# Nanobody design review: gamma-glutamylcyclotransferase

The target is gamma-glutamylcyclotransferase from Hyphomicrobiales.

Target sequence: MPLYFAYGANMDVAAMTTRCPKSRPLGLARLAGRRFIVMEAGYASVVRDTRTFVHGLLWDLALSDTPALDRYEEVSHGLYRKAVLPVSRRPAGFVQALIYIGSSAREGAPKSGYLENVIASARALGLPALYISHLESLLPTRC

Starting nanobody, numbered sequentially along its chain: EVQLVESGGGVVQPGGSLRLSCVASRIDVSKRIMAWYRQTPGNQRDWLATILVNGNTFYADSVKGRFTVSRDNAKNTVYLQMNSLRPEDTALYYCRDLTEGYWGQGTLVTVSS

A model of the two together, with the target as the first chain:
């Protein structure tokens, strides 16, 4: 069964449990050399940035759940592609994990409520405070 | 040194109940994702339940409705309340810190008539 690294909406354990009911959370992981962005379509992606990490939740993705996860990510209008990348986990080591990467590296404003939910999930998981502050910096401001 | 110490295992009849405890040292369970697993001989450890930093709980289908994970932050302790036990629940039960990957030593639960 593949390992799956979630850095956006699927850090929401309740939503992921509904979508992928046989899949199991495995713990926190980091993707090195990438930076979290909101891509122009308003959803999360990652872009290369050699000095940063993307934090997320590692899943043991059940084979029976893979079609539902693929449909969910393709229901986002074909904006994601699948990759397998090394992620670091505790206490040590790297594992190869499935990750969905947006097809565009161009940044934009998040869809209404989307990034707020990602931030709430990051808090529920206890991600580092500085990382959460970075996510918050991507919220739209009013002029 | 971080330690997770499980207790509360024992022998119980089918339909019975047990409460397992996992006392942590050198970590603060209120700031960790904590989980319970179990293992039968010759098999990998099976995930049962998780409690998030915010207190939300999630369960494997095989134990949903019968098992409840909870936390007492003042005692730095995580619990697994197991009700309506079945012979197939016989296993070695482990506590795990999912944030840092630490395991406990396990406590044995035997369900037999």
């Amino acid at each position: 069964m593949p390992l799956y690294f979630a850095y956006g909406a699927n850090m929401d354990v309740a939503a992921m449990t509904t979508r992928c009911p046989k899949s199991r959370p495995l713990g926190l992981a980091r993707l090195a050399g990438r930076r979290f962005i909101v891509m122009e379509a308003g959803y999360a992606s990652v872009v290369r940035d050699t000095r940063t990490f993307v934090h997320g939740l590692l899943w043991d993705l059940a084979l029976s759940d893979t079609p539902a996860l693929d449909r969910y990510e393709e229901v986002s209008h074909g904006l994601y592609r699948k990759a397998v990348l090394p992620v670091s986990r505790r206490p040590a080591g790297f594992v190869q994990a499935l990750i969905y990467i947006g097809s565009s590296a161009r940044e934009g404003a998040p869809k209404s409520g989307y990034l707020e939910n990602v931030i709430a999930s990051a808090r529920a998981l206890g991600l580092p405070a500085l990382y959460i502050s970075h996510l918050e910096s991507l919220l739209p401001t009013r002029c | 040194e971080v330690q997770l110490v499980e207790s509360g295992g024992g022998v119980v009849q089918p339909g019975g109940s047990l409460r397992l405890s996992c006392v942590a040292s050198r970590i603060d369970v209120s700031k960790r994702i904590m989980a319970w697993y179990r293992q039968t001989p010759g098999n990998q450890r099976d995930w049962l339940a998780t409690i998030l930093v915010n207190g939300n709980t999630f369960y494997a289908d095989s134990v949903k409705g019968r098992f409840t994970v909870s936390r007492d932050n003042a005692k730095n302790t995580v619990y697994l309340q197991m009700n309506s036990l079945r012979p197939e629940d016989t296993a070695l039960y482990y506590c795990r810190d999912l944030t840092e990957g630490y395991w406990g030593q396990g406590t044995l639960v035997t369900v037999s008539s």

All structures and binding outcomes described here are computed predictions, not measurements.

## Candidate 1: Thr99Pro

Our calculations indicate that Thr99Pro strongly disfavors complex formation relative to the starting design, which serves as the template. Binder Thr99, in CDR3, rests against target Leu28, whereas the proline variant has no reliable bound pose. Proline restricts the backbone and removes its amide hydrogen, so it may distort the loop. Thr99 stays.

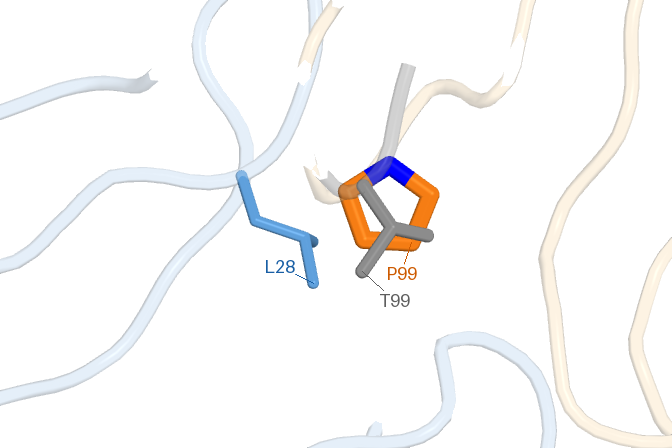
Thr99Pro beside target Leu28, with the old side chain in gray, the new one in orange and the target in blue. Here and below, any dashes link polar atoms that lie close in one sampled model; the text goes by what most predictions agree on, which may be fewer bonds.

## Candidate 2: Ile33Asp

For binding to the target, Ile33Asp is predicted to be highly detrimental. Binder Ile33, in CDR1, lies against target Leu28 and Leu125, and with aspartate the binder cannot be placed with confidence. A carboxylate would have to shed water beside two leucines that offer it no compensating charge, a likely reason for the loss. The template is unchanged.

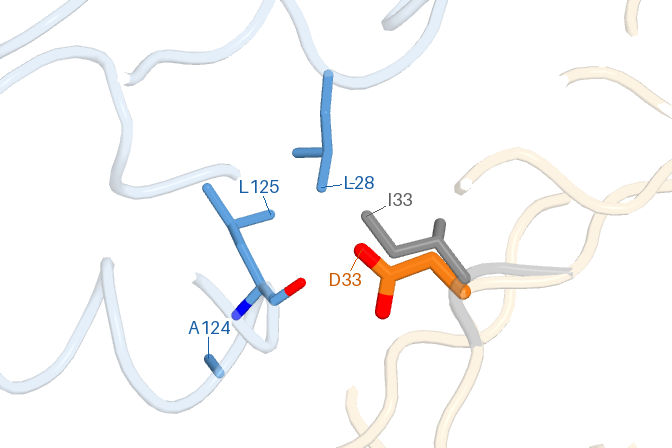
Ile33Asp laid onto the earlier design's pose, with target Leu28, Ala124 and Leu125.

## Candidate 3: Phe58Trp

In comparison to the template, the binder carrying Phe58Trp shows a large loss of predicted affinity. Binder Phe58, in CDR2, touches the target's helical residues Val13 and Ala14. The tryptophan variant yields no dependable complex. Both side chains are aromatic, which suggests that the extra bulk of the indole is the problem. The swap is dropped.

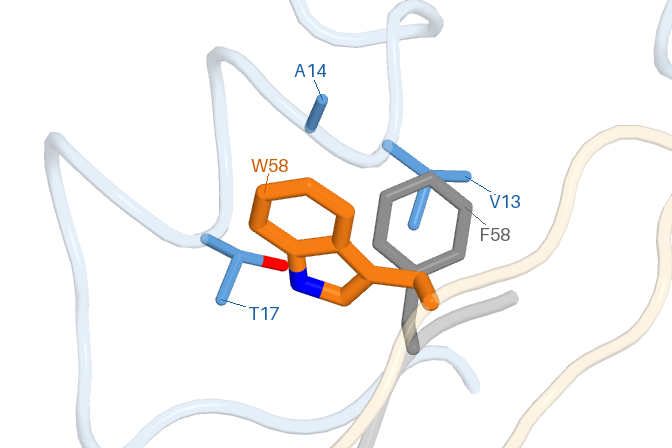
Phe58Trp with target Val13, Ala14 and Thr17.

## Candidate 4: Leu52Phe

With the template as the baseline, Leu52Phe sharply lowers computed affinity. Binder Leu52, also in CDR2, contacts target Val13, and after the swap the binding mode becomes uncertain. Phenylalanine keeps the position nonpolar, but its rigid ring may not fit where the smaller, branched leucine does. Leu52 is retained.

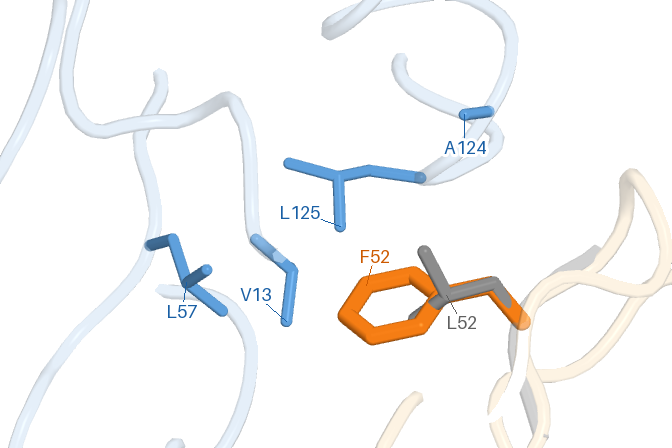
Leu52Phe laid onto the earlier design's pose, with target Val13, Leu57, Ala124 and Leu125.

## Candidate 5: Asn54Phe

Here is the call for Asn54Phe: predicted binding is far down. Binder Asn54, in CDR2, sits against target Ala124, while the variant has no trustworthy pose from which to read contacts. Alanine offers little surface to a large ring, so the swap may give up a compact polar residue for little packing in return. It is not carried forward.

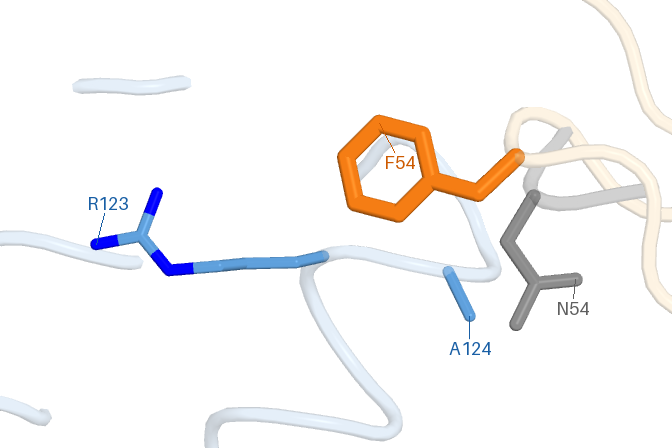
Asn54Phe with target Arg123 and Ala124.

## Candidate 6: Ile33Phe

Ile33Phe is predicted to render the binder more potent at binding the target. The new CDR1 ring keeps isoleucine's contacts with target Leu28 and Leu125 and also reaches Gly27 and Leu57. It appears to fill this nonpolar patch more completely.

Other binder residues adjust too. Val53 exchanges its packing against target Leu125 and Gly126 for Ala124, and Leu98 picks up target Gly27. This candidate becomes the template.

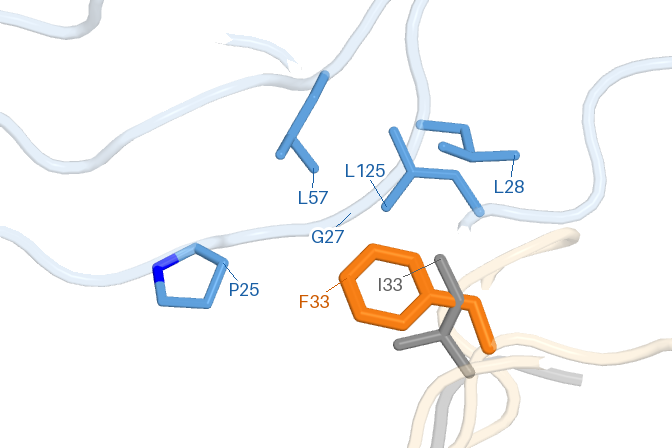
Ile33Phe with target Pro25, Gly27, Leu28, Leu57 and Leu125.

## Candidate 7: Thr99Trp

Our calculations indicate that Thr99Trp strongly disfavors complex formation. Binder Thr99 still meets target Leu28 in the template, but with tryptophan no convincing complex emerges. A larger hydrophobic group might seem a good partner for leucine. Taken with the proline result, however, this suggests that CDR3 needs a compact residue with an ordinary backbone here. Threonine stays.

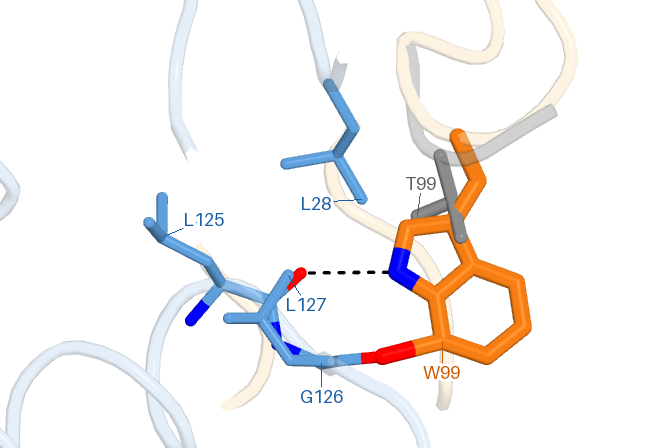
Thr99Trp with target Leu28, Leu125, Gly126 and Leu127.

## Candidate 8: Phe58Trp

For modelled binding, Phe58Trp is highly detrimental on the template that carries Phe33. This time the contacts can be read: tryptophan touches target Val13 and Ala14, as phenylalanine does, while binder Leu52 loses its contact with Val13. The bigger ring gains no new partner and may crowd CDR2 against the helix. The swap is set aside.

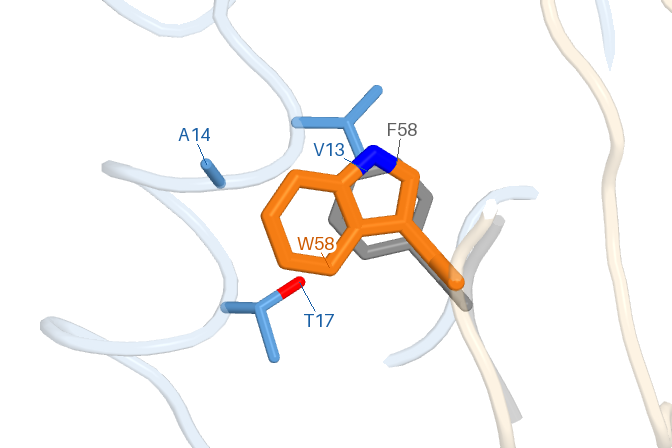
Phe58Trp beside target Val13, Ala14 and Thr17.

## Candidate 9: Glu100Lys

In comparison to the template, the binder carrying Glu100Lys shows a steep loss of computed affinity. Binder Glu100, in CDR3, forms a salt bridge with target Arg90. With lysine, the binder's position on the target is unresolved. Reversing the charge probably turns attraction into repulsion at a target loop that also carries Arg89. Glu100 is kept.

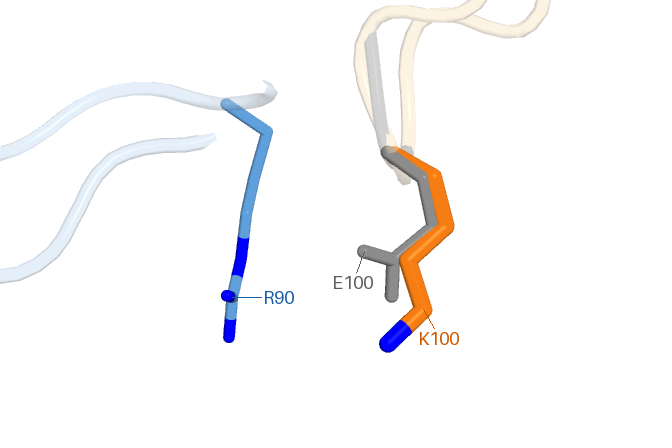
Glu100Lys laid onto the earlier design's pose, with target Arg90.

## Candidate 10: Leu52Lys

With the template as the baseline, Leu52Lys greatly lowers predicted affinity. In this template, binder Leu52 spans target Val13 and Ala124, whereas lysine reaches only Ala124. Its methylene chain can supply some packing, but the charged tip is probably costly between nonpolar residues, and the unbranched shape may fit less well. The template stands.

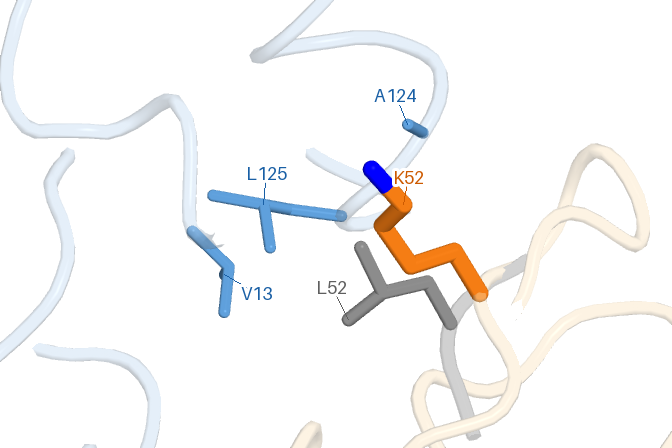
Leu52Lys with target Val13, Ala124 and Leu125.

## Candidate 11: Leu98Met

Here is the call for Leu98Met: predicted binding is up. Binder Leu98, in CDR3, lies against target Gly27 and makes a backbone-to-backbone hydrogen bond with target Leu28. Methionine preserves both and adds a contact with target Leu26. Its longer, flexible side chain plausibly follows this strand more closely than a branched one can. Met98 joins Phe33 in the template.

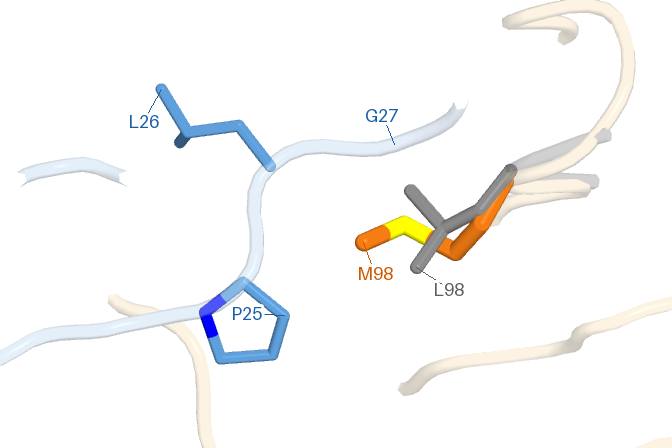
Leu98Met with target Pro25, Leu26 and Gly27.

## Candidate 12: Phe33His

Phe33His is expected to render the binder much less potent at binding the target. Binder Phe33 nestles among target Leu28, Leu57 and Leu125, while the histidine variant finds no well-defined placement. Imidazole is aromatic but smaller and more polar than a phenyl ring. As with aspartate, the likely lesson is that this leucine patch suits a nonpolar partner. Phe33 remains.

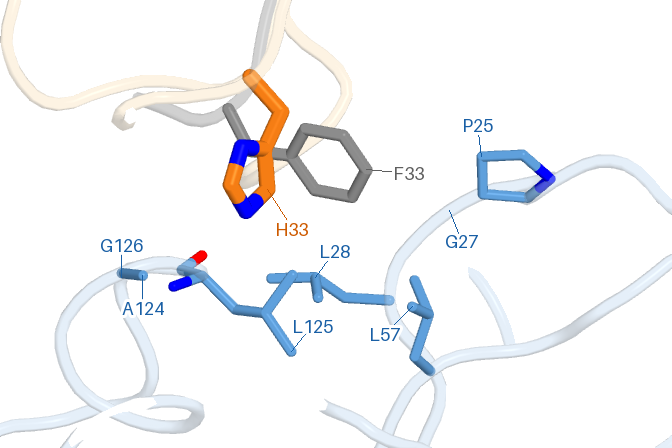
Phe33His with target residues including Leu28, Leu57 and Leu125.

## Candidate 13: Phe58Trp

Our calculations indicate that Phe58Trp disfavors complex formation on the Ile33Phe/Leu98Met template. Either ring contacts target Val13 and Ala14, so the contacts alone do not explain the loss. The penalty is less severe than before, but its direction is the same on each template, pointing to a local difficulty with the indole. The swap is again dropped.

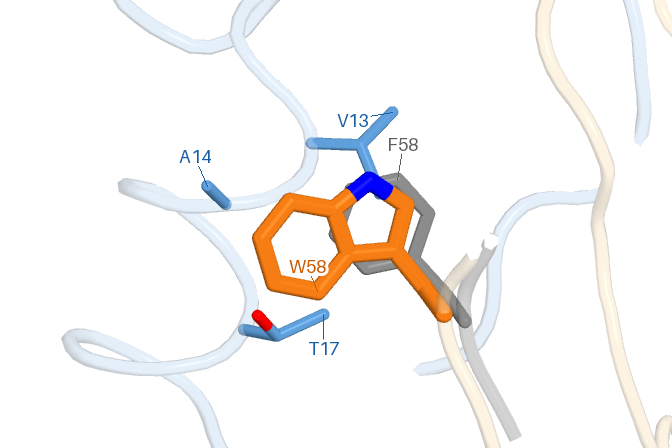
Phe58Trp shown with target Val13, Ala14 and Thr17.

## Candidate 14: Leu52Tyr

For predicted binding, Leu52Tyr is highly detrimental. Tyrosine touches the same target residues as leucine, Val13 and Ala124, so no missing contact accounts for the result. Since phenylalanine and lysine also fare badly, this binder position seems to need both moderate size and nonpolar character. Leucine stays in the template.

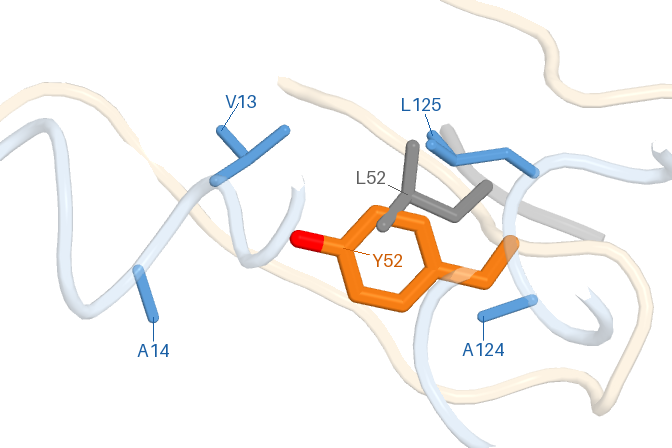
Leu52Tyr with target Val13, Ala14, Ala124 and Leu125.

## Candidate 15: Val53Glu

In comparison to the template, the binder carrying Val53Glu shows a loss of modelled affinity. Binder Val53, in CDR2, leans on target Ala124, and their backbones share a hydrogen bond. Glutamate gives up both interactions for a salt bridge with target Arg90, and the binder shifts on the target.

In the new pose, binder Phe33 gains target Leu26 and Gly27 but loses Leu125. Binder Thr99 gains a backbone hydrogen bond to target Arg89, while binder Leu52 leaves target Val13 and Ala124. The new interactions apparently do not repay what is lost along the helices, and Val53 is retained.

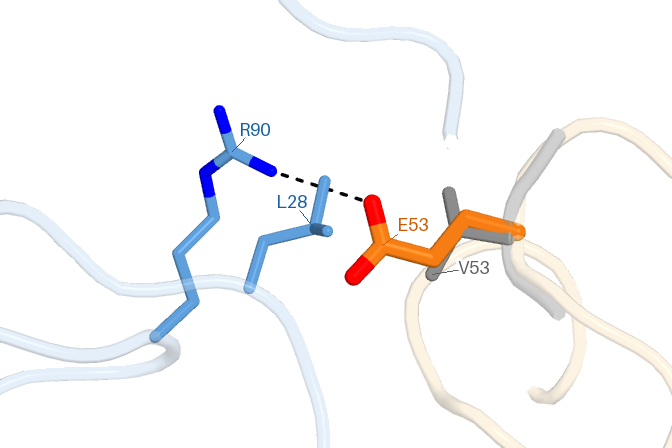
Val53Glu with the old binder laid onto the new pose, showing target Leu28 and Arg90.

## Candidate 16: Phe33Tyr

With the template as the baseline, Phe33Tyr lowers computed affinity. The binder's ring still meets target Leu28, Leu57 and Leu125, so the contacts give no direct explanation. The only chemical addition is a hydroxyl, which may be costly to bury among leucines. That reading agrees with the larger losses for aspartate and histidine. Phenylalanine is kept.

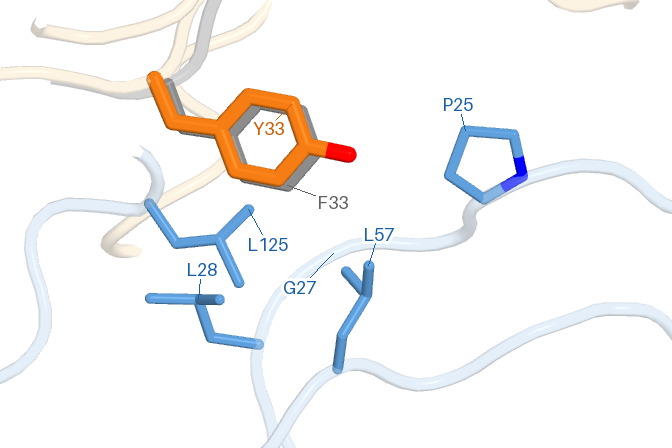
Phe33Tyr with target Pro25, Gly27, Leu28, Leu57 and Leu125.

## Candidate 17: Asn54Tyr

Here is the call for Asn54Tyr: predicted binding is down. Tyrosine keeps asparagine's contact with target Ala124 and adds target Arg123, so the loss is not evident from the contacts. Together with Asn54Phe, it suggests that this part of CDR2 accommodates a small polar residue better than an aromatic one. The template is unchanged.

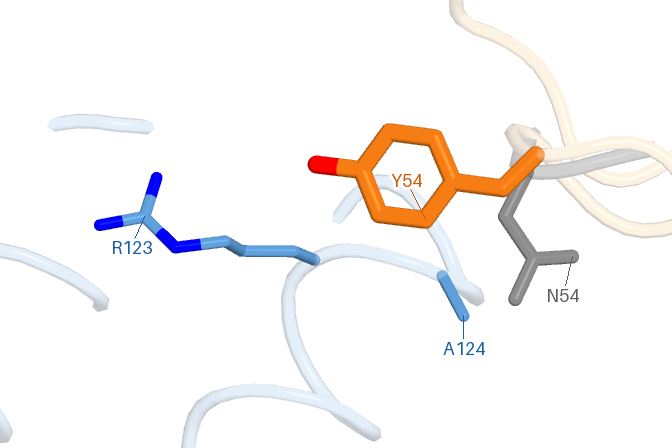
Asn54Tyr with target Arg123 and Ala124.

## Candidate 18: Phe58Val

Phe58Val is predicted to render the binder more potent at binding the target. Valine holds the ring's contacts with target Val13 and Ala14 and adds Thr17. A smaller side chain may let CDR2 settle closer to this helix, which would also fit the repeated losses with tryptophan.

Binder Leu52 loses target Val13 here, as it does in candidate 8, so that contact alone is unlikely to decide either outcome. The swap is carried forward.

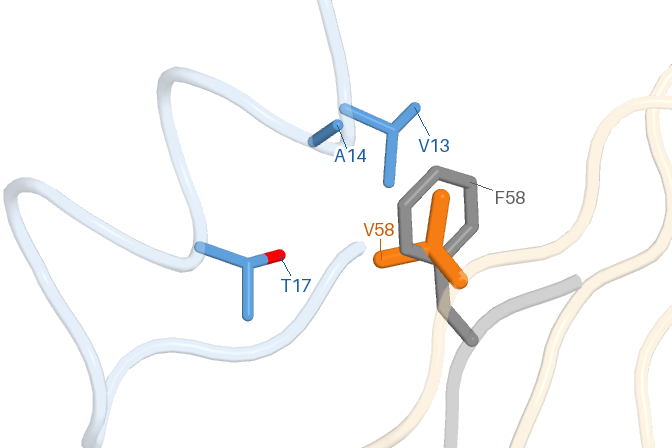
Phe58Val with target Val13, Ala14 and Thr17.

## The resulting design

The best design overall is Ile33Phe/Phe58Val/Leu98Met. Its predicted binding is far better than that of the starting nanobody, and its interface is modelled with confidence.

Final sequence: EVQLVESGGGVVQPGGSLRLSCVASRIDVSKRFMAWYRQTPGNQRDWLATILVNGNTVYADSVKGRFTVSRDNAKNTVYLQMNSLRPEDTALYYCRDMTEGYWGQGTLVTVSS

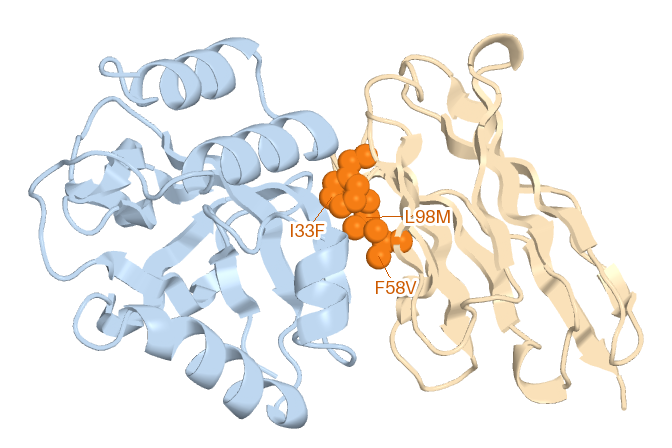
The whole final complex, with the target in pale blue, the binder in pale orange and the Ile33Phe/Phe58Val/Leu98Met side chains as orange spheres.

## What this target wants from a binder

The predictions favor nonpolar side chains sized to each site. At binder position 33, phenylalanine suits the patch of target Leu28, Leu57 and Leu125. At 58, compact valine suits the helix bearing target Val13, Ala14 and Thr17. At 98, flexible methionine runs along target Pro25, Leu26 and Gly27 while its backbone hydrogen-bonds to Leu28.

They also favor keeping binder Leu52, Val53 and Asn54 around target Ala124, including the backbone hydrogen bond from Val53. In CDR3, they favor the small Thr99 against target Leu28 and the acidic Glu100 opposite target Arg90.

Several other binder residues make contacts in the final model but are untested. In the framework, Tyr37 hydrogen-bonds to the backbone of target Pro25, Asp46 forms a salt bridge with target Arg24, and Trp47 lies against target Thr17, Arg24 and Pro25. Binder Arg96 hydrogen-bonds to the backbone of target Leu26, despite sitting near the like charge of target Arg89.

On the binder, the predictions argue against polar or charged groups at 33, aromatics or lysine at 52, glutamate at 53, aromatics at 54, tryptophan at 58, proline or tryptophan at 99, and lysine at 100. An added contact or salt bridge is not enough by itself: the favored swaps all extend nonpolar packing while keeping the target partners that the position already has.